Designing a nanobody against a bacterial pyruvate dehydrogenase acetyltransferase

Target, from the dihydrolipoyllysine-residue acetyltransferase component of the pyruvate dehydrogenase complex: MKKKILAAFEGEIEKASISFWYVKEGDTIEKDKPLVEFVTDKTSFTYVSPFDCKIVKIFSPEGDDVLSGQEIAEVEII

Starting nanobody: QVQLQESGGGLVQPGGSLRLSCAASGTIVSEHPMGWYRQAPGKERELVASINPYGRKYYAESVEGRFTISRDNVKNTLYLQMNSLKPEDTAMYYCRDPFSSSWGQGTQVTVSS

Predicted starting complex, target first:
């Protein structure tokens, strides 16, 4: 089953940049393992995978600005 | 265990320069994003600069053009070059990896005439 991964930020943060993907397309990742690092002008934080899944496509590469709720990747649930 | 040891702080006049160092063990500074944070008295800790494994750098707006983050992968050490220092840069400075659960003691930077 395929799912979209949405950018999600805590607090009143509405925008961040992609600092680093811990995975590439084709990789598998366990739930709760580091998926992507976001950075803002005040902090950085690690977004962990919500699923055991395979990375199908990354929509927002490193350096992109993304909004809360934006689709950033597609995964296939394992 | 990750250990991060900050050094290089001190007292400096406005317009001066300092270079901070962060010696790391138990983590490899080139394998994940690394960052410098600061906390002034009565303020929340805030990101100053970060560098990812590919060398892409991010800076807080207040320090853009004045501060430079870098790393030495052989020494496993993170640096912050601080130029054109202002009184508002006065703070305790900390380095951070994304997986540490606690903050170190930091290094104090004081900018005063």
């Amino acid at each position: 089953m395929k799912k979209k991964i949405l950018a999600a930020f805590e607090g009143e943060i509405e925008k961040a940049s992609i600092s680093f993907w811990y995975v590439k397309e084709g990789d598998t990742i366990e739930k709760d393992k580091p998926l992507v690092e976001f950075v803002t002008d005040k902090t950085s934080f690690t977004y962990v995978s919500p699923f055991d899944c395979k990375i199908v496509k990354i929509f927002s590469p490193e350096g992109d600005d993304v909004l809360s709720g934006q689709e950033i990747a597609e995964v296939e649930i394992i | 265990q990750v250990q991060l040891q900050e050094s290089g702080g001190g007292l400096v006049q406005p317009g001066g320069s300092l270079r901070l160092s962060c010696a790391a063990s138990g983590t490899i500074v080139s394998e994940h994003p690394m960052g410098w944070y600061r906390q002034a008295p009565g303020k929340e800790r805030e990101l100053v600069a970060s560098i990812n494994p590919y060398g892409r750098k991010y800076y807080a707006e207040s320090v853009e053009g004045r501060f430079t983050i870098s790393r030495d992968n052989v020494k496993n050490t993170l640096y912050l070059q601080m130029n054109s220092l202002k009184p508002e840069d006065t703070a305790m400075y900390y380095c951070r990896d994304p997986f540490s659960s606690s903050w170190g003691q930091g290094t104090q930077v004081t900018v005063s005439s």

The target site comprises strand residues I18, S19, F20, E37, V39, S44, T46 and G63, and loop residues Y22, P34, T40, D41, K42, T43 and E62. The nanobody meets it with all three CDR loops and its framework, where Y37 hydrogen-bonds to target S44 and L47 pairs backbones with target K42. Numbering runs sequentially along each chain.

All structures and outcomes here are computed predictions, not experimental results. Each step mutates the template, the best design so far, which is initially the starting nanobody.

Step 1. Problem: Binder P98, in CDR3, grazes target Y22, E37 and T46. Is P98->I predicted to weaken the interaction? Solution: Yes, greatly, and the template stands. No reliable pose emerges. Proline restricts the backbone, so replacing it may let the loop lose its shape.

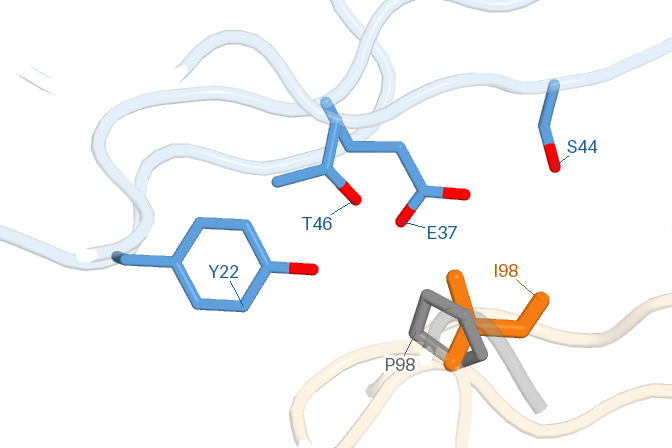
P98->I beside target Y22, E37, S44 and T46, with the old side chain gray, the new one orange and target residues blue. Here and below, any dashes link polar atoms that lie close in one sampled model; the text follows the consensus of the predictions, so the two can differ.

Step 2. Problem: Binder E31, in CDR1, only brushes target F20. Would you keep E31->Y or drop it? Solution: Drop it; predicted binding suffers badly, and the nanobody cannot be placed with confidence. So faint an original contact does not explain the loss.

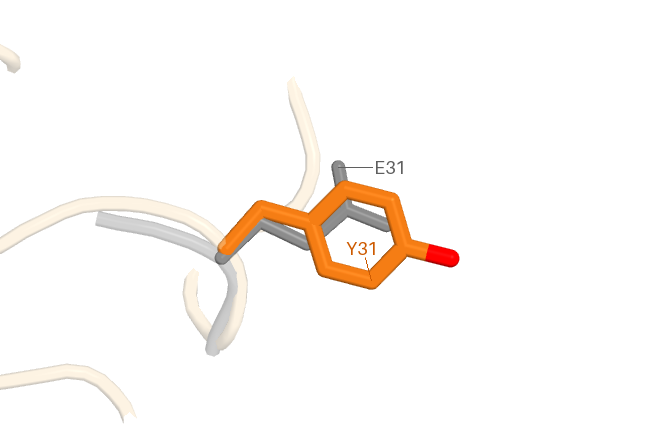
E31->Y, with no target residue near enough to draw.

Step 3. Problem: Binder F99, in CDR3, rests against target Y22 and P34. Is F99->Y favourable for binding? Solution: No, it is predicted to be very unfavourable and is discarded. There is no trustworthy pose. The added hydroxyl may be too long or too polar for this largely nonpolar patch.

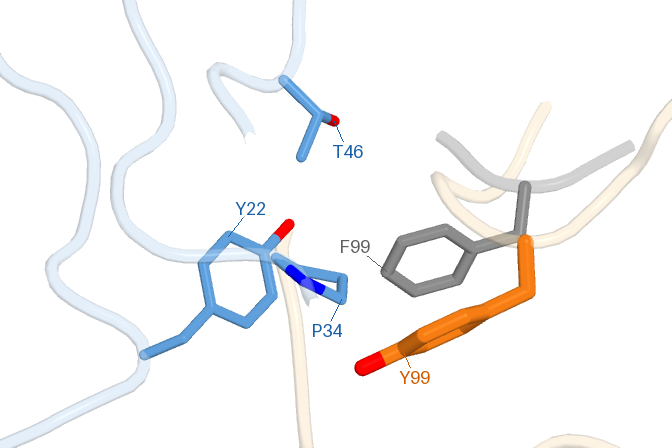
F99->Y with target Y22, P34 and T46.

Step 4. Problem: Binder R56, in CDR2, lies against target G63. Does R56->H weaken the modelled interaction? Solution: Yes, severely, so the template stays. The binding pose becomes uncertain. A rigid, polar ring may fit poorly where a flexible chain lay.

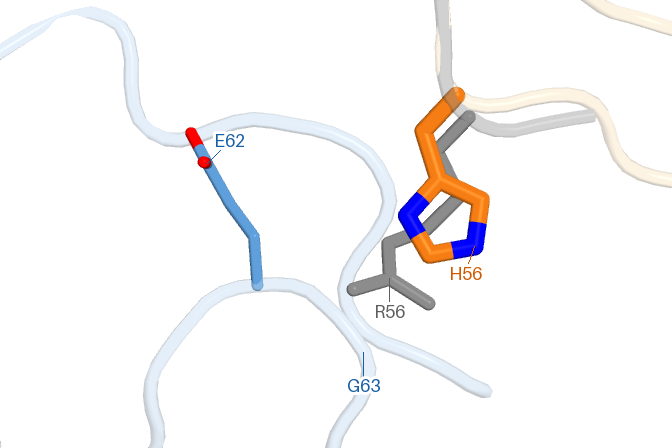
R56->H with target E62 and G63.

Step 5. Problem: Binder F99 covers target Y22 and P34. Would you keep F99->M? Solution: Drop it; predicted binding suffers. Methionine reaches the same residues, but binder Y37 loses its hydrogen bond to the backbone of target S44. The flexible chain may seat the nanobody less firmly.

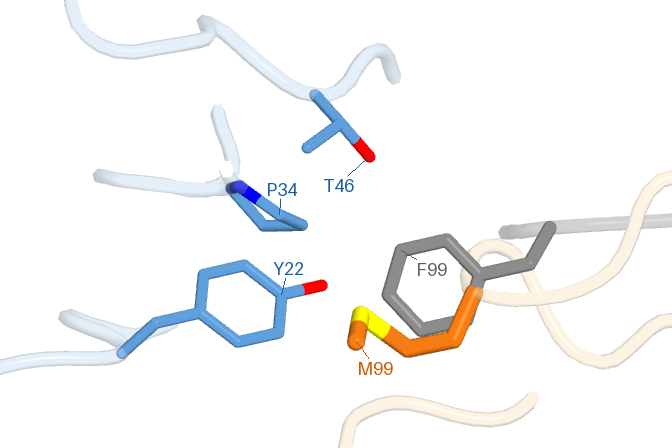
F99->M with target Y22, P34 and T46.

Step 6. Problem: Binder P33, in CDR1, nestles among target F20, Y22 and E37. Is P33->I a favourable change? Solution: No, it is predicted to be strongly unfavourable and is set aside. No convincing pose is found. Proline's compact ring probably fits between the aromatic side chains in a way that branched isoleucine cannot.

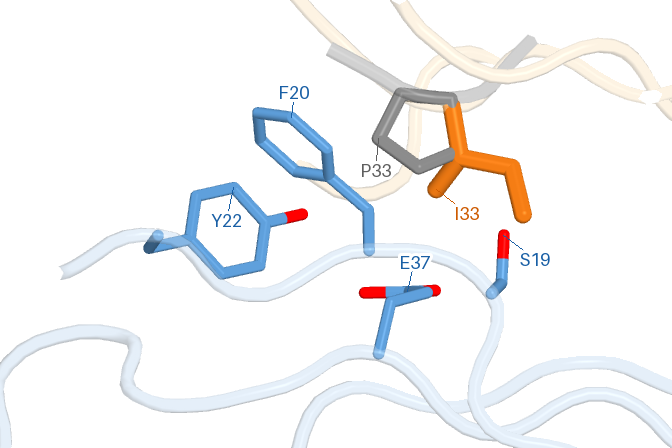
P33->I laid onto the template's pose, with target S19, F20, Y22 and E37.

Step 7. Problem: Binder Y54, in CDR2, leans on target F20 and E62. Is Y54->R expected to weaken the interaction? Solution: No, the predicted interaction tightens, and this variant becomes the template. Arginine gives up target F20 but stays against E62 and forms a salt bridge with it. Binder N52 also gains a hydrogen bond to that glutamate. Pairing the charges likely outweighs the lost aromatic contact.

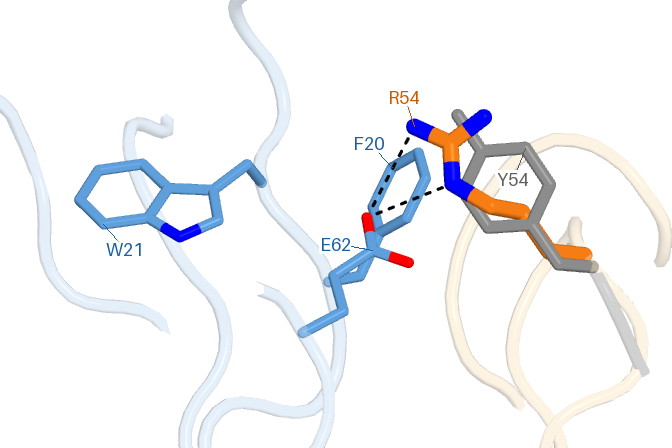
Y54->R with target F20, W21 and E62.

Step 8. Problem: Binder P53, in CDR2, sits on target F20. Would you keep P53->F or drop it? Solution: Drop it; predicted binding falls sharply, leaving no dependable pose. Two phenyl rings can pack well, but here the extra bulk may crowd the target or reshape the turn that carries binder N52 and R54.

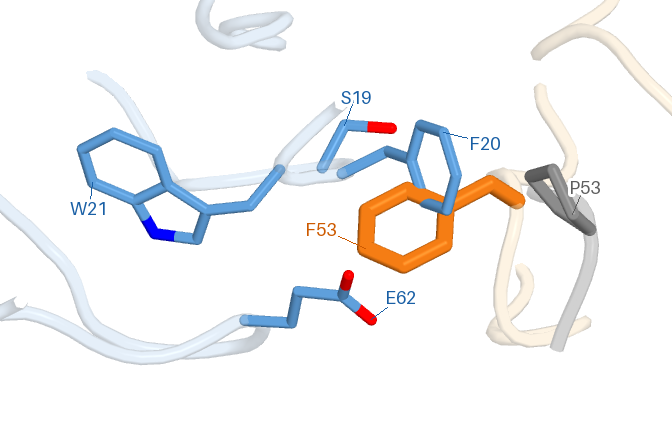
P53->F laid onto the template's pose, with target S19, F20, W21 and E62.

Step 9. Problem: Binder N52, in CDR2, touches target F20 and hydrogen-bonds to E62 and the S19 backbone. Is N52->L favourable? Solution: No, it is very unfavourable in the prediction, and asparagine stays. The complex has no reliable arrangement. Leucine is similar in size but cannot make those side-chain hydrogen bonds, which probably explains the loss.

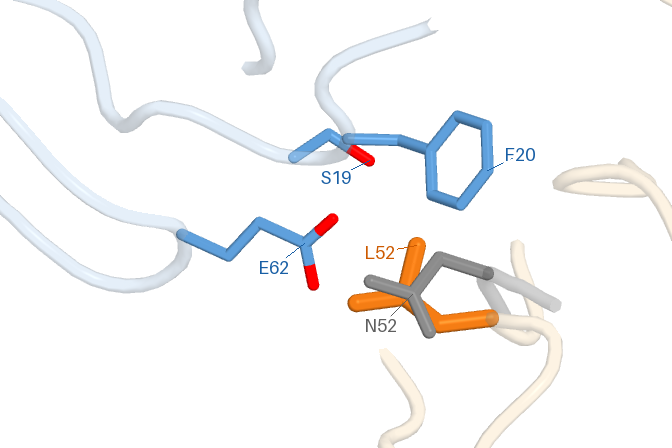
N52->L with target S19, F20 and E62.

Step 10. Problem: In this template, binder Y58 of CDR2 rests on target V39. Does Y58->M weaken the predicted interaction? Solution: Yes, it does, and tyrosine stays. Methionine still touches target V39, so the contacts alone give no explanation.

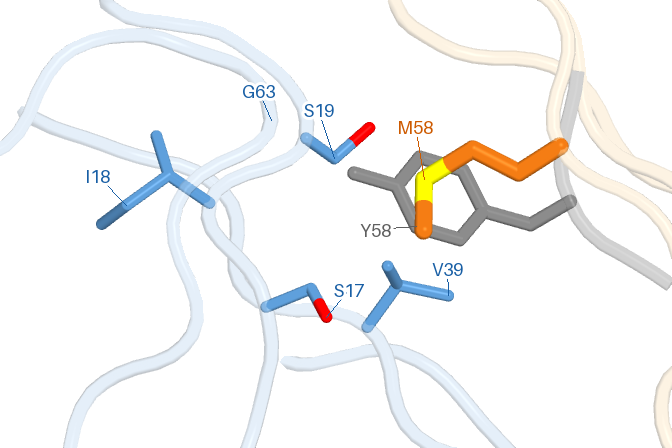
Y58->M with target S17, I18, S19, V39 and G63.

Step 11. Problem: Binder Y58 lies on target V39, and Y58->F removes only its hydroxyl. Keep it or drop it? Solution: Drop it; modelled binding suffers. Phenylalanine contacts target S17, S19 and V39, and binder Y37 gains a hydrogen bond to target T43, yet these do not compensate. Both replacements lack the hydroxyl, which suggests that it matters. In the starting design, Y58 hydrogen-bonds to the backbone of target I18.

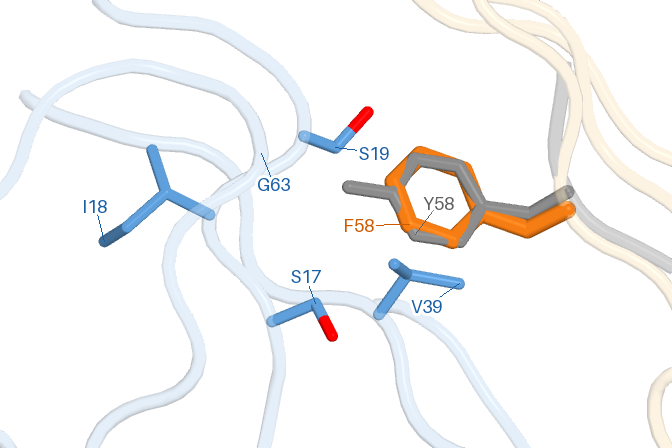
Y58->F with target S17, I18, S19, V39 and G63.

Step 12. Problem: Binder P98 makes glancing contact with target Y22, E37 and T46. Is P98->W favourable? Solution: No, it is predicted to be highly unfavourable and is rejected. No credible pose results. Tryptophan might seem able to fill out a light contact, but it may overcrowd the space while also freeing the backbone.

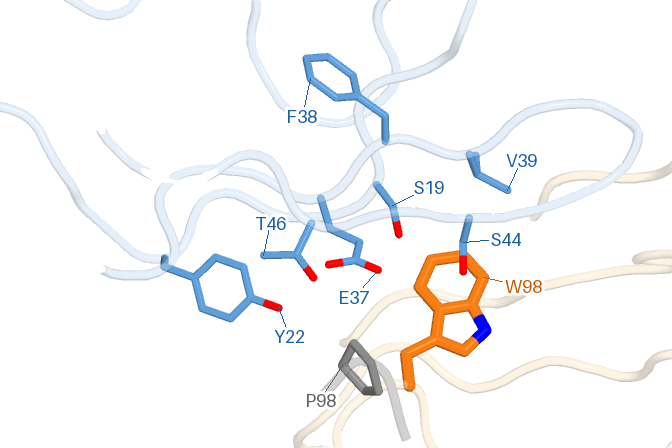
P98->W with target S19, Y22, E37, F38, V39, S44 and T46.

Step 13. Problem: Binder P98 skims target Y22, E37 and T46, and valine is close to it in size. Does P98->V weaken the computed interaction? Solution: Yes, greatly, so proline remains. The pose is again uncertain. With valine, isoleucine and tryptophan all faring badly, proline's backbone constraint is a likelier explanation than size alone.

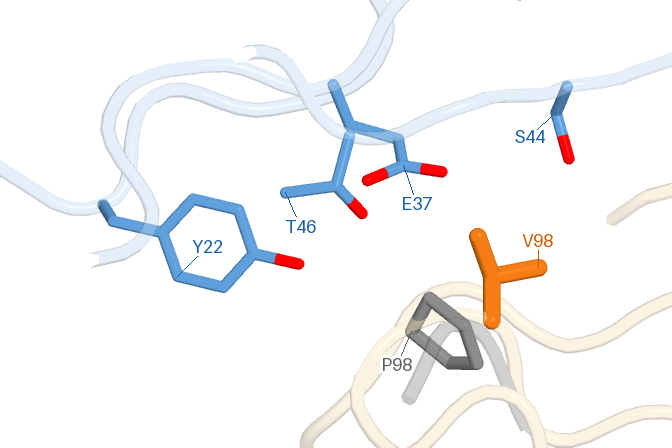
P98->V with target Y22, E37, S44 and T46.

Step 14. Problem: Binder R56 contacts target G63. Would you keep R56->L or drop it? Solution: Keep it; predicted binding improves, and the template now carries Y54->R + R56->L. Leucine settles against target E62, while binder L47 gains contact with target V39. Since binder R54 already pairs with the glutamate, a compact nonpolar neighbour may serve better than another positive charge.

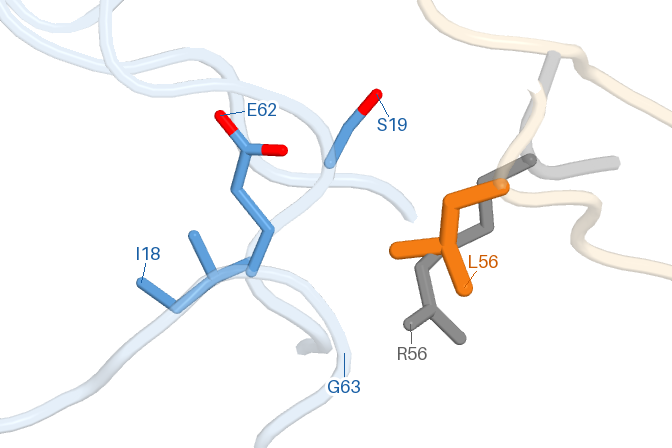
R56->L with target I18, S19, E62 and G63.

Step 15. Problem: Binder F99 sits against target Y22 and P34. Is F99->L favourable? Solution: Yes, it is predicted to be favourable and joins the template. Leucine keeps those contacts and adds target T46. Binder Y37 gains a hydrogen bond to target T43, and the backbone of binder E61 gains one to target D41, though binder L47 leaves target V39. A short, branched chain seems to seat better than a ring or methionine, although tyrosine and methionine were tried on an earlier template.

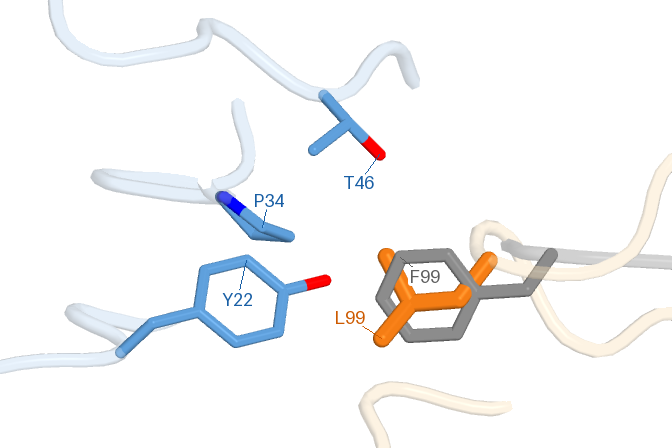
F99->L with target Y22, P34 and T46.

Step 16. Problem: Binder L56 rests on target E62. Is L56->F predicted to weaken the interaction? Solution: Yes, and the template stands. Phenylalanine still contacts target E62, so the cause is not evident from the contacts. A broad, flat ring may simply fit less well.

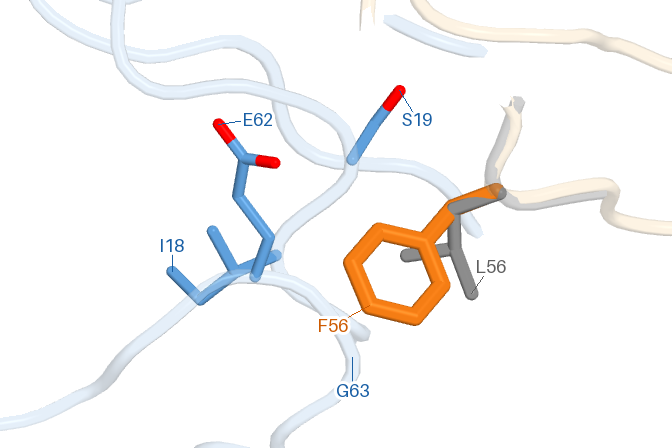
L56->F with target I18, S19, E62 and G63.

Step 17. Problem: Binder L56 lies alongside target E62. Would you keep L56->Q? Solution: Drop it; predicted binding suffers badly. Glutamine only grazes target S19 and E62, and binder N52 loses its hydrogen bond to E62. Binder Y58 trades its contact with target T40 and its bond to the D41 backbone for contact with S19 and a bond to the I18 backbone. Losing leucine's nonpolar packing may unsettle the surrounding CDR2 contacts.

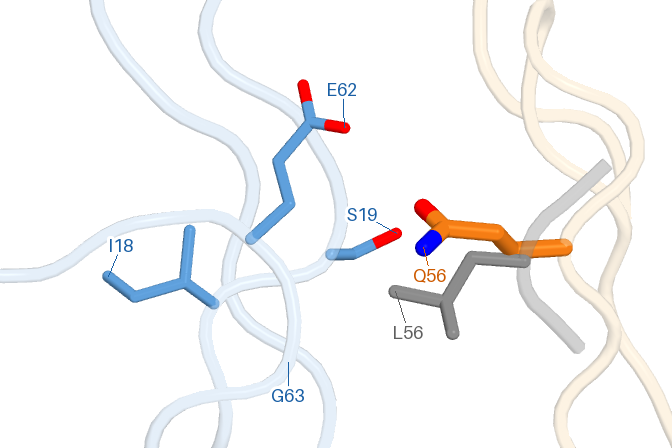
L56->Q with target I18, S19, E62 and G63.

Step 18. Problem: Binder L56 presses against target E62. Is L56->Y favourable? Solution: No, it is predicted to be strongly unfavourable, and leucine stays. Tyrosine lies on target G63 instead. Binder Y58 gains a hydrogen bond to target D41, but the backbone of binder E61 loses its bond to that residue. The series suggests that rings and polar groups both suit this position less well than leucine.

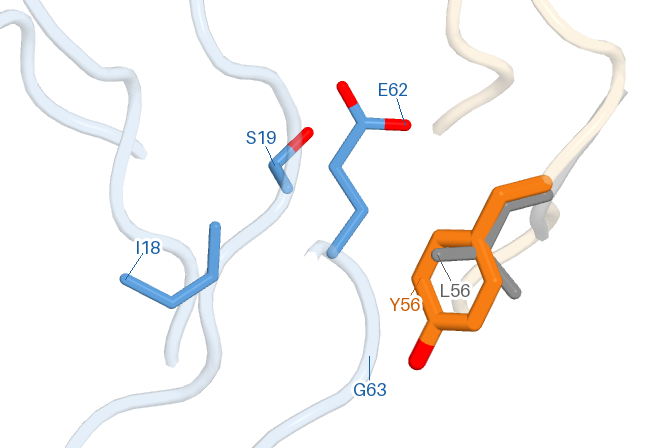
L56->Y with target I18, S19, E62 and G63.

The best design carries Y54->R + R56->L + F99->L. It is predicted to bind far better than the starting nanobody, with a confidently modelled interface.

Final nanobody: QVQLQESGGGLVQPGGSLRLSCAASGTIVSEHPMGWYRQAPGKERELVASINPRGLKYYAESVEGRFTISRDNVKNTLYLQMNSLKPEDTAMYYCRDPLSSSWGQGTQVTVSS

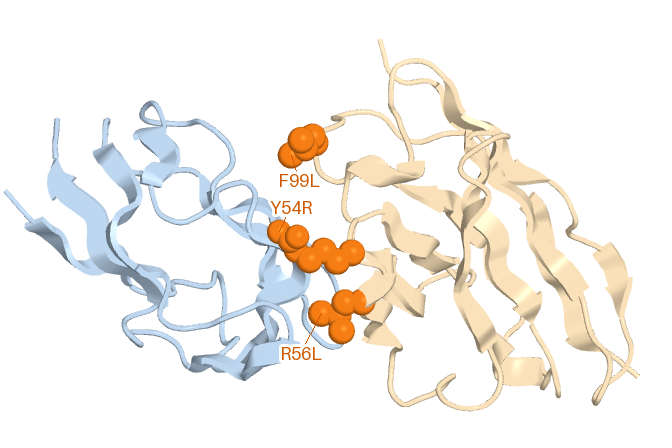
The whole final complex, with the target pale blue, the binder pale orange and the side chains that differ from the start as orange spheres.

Around target E62, the predictions favour a positive charge at binder position 54, asparagine at 52 to bond with E62 and the S19 backbone, and compact, nonpolar leucine at 56. Against target Y22, P34 and T46, they favour leucine at binder 99. Binder 58 does best as tyrosine, which in the final model covers target V39 and hydrogen-bonds to the backbone of T40 and D41. Binder framework residues Y37, L47 and E61 hold target D41 through S44 with hydrogen bonds, though they are never varied here.

The predictions also favour keeping binder prolines 33, 53 and 98 against the surface formed by target F20, Y22 and E37, even where the contact is light. On the binder, they argue against rings or glutamine at 56, tyrosine at 31 or 99, methionine at 99, and giving up the polar groups at 52 and 58.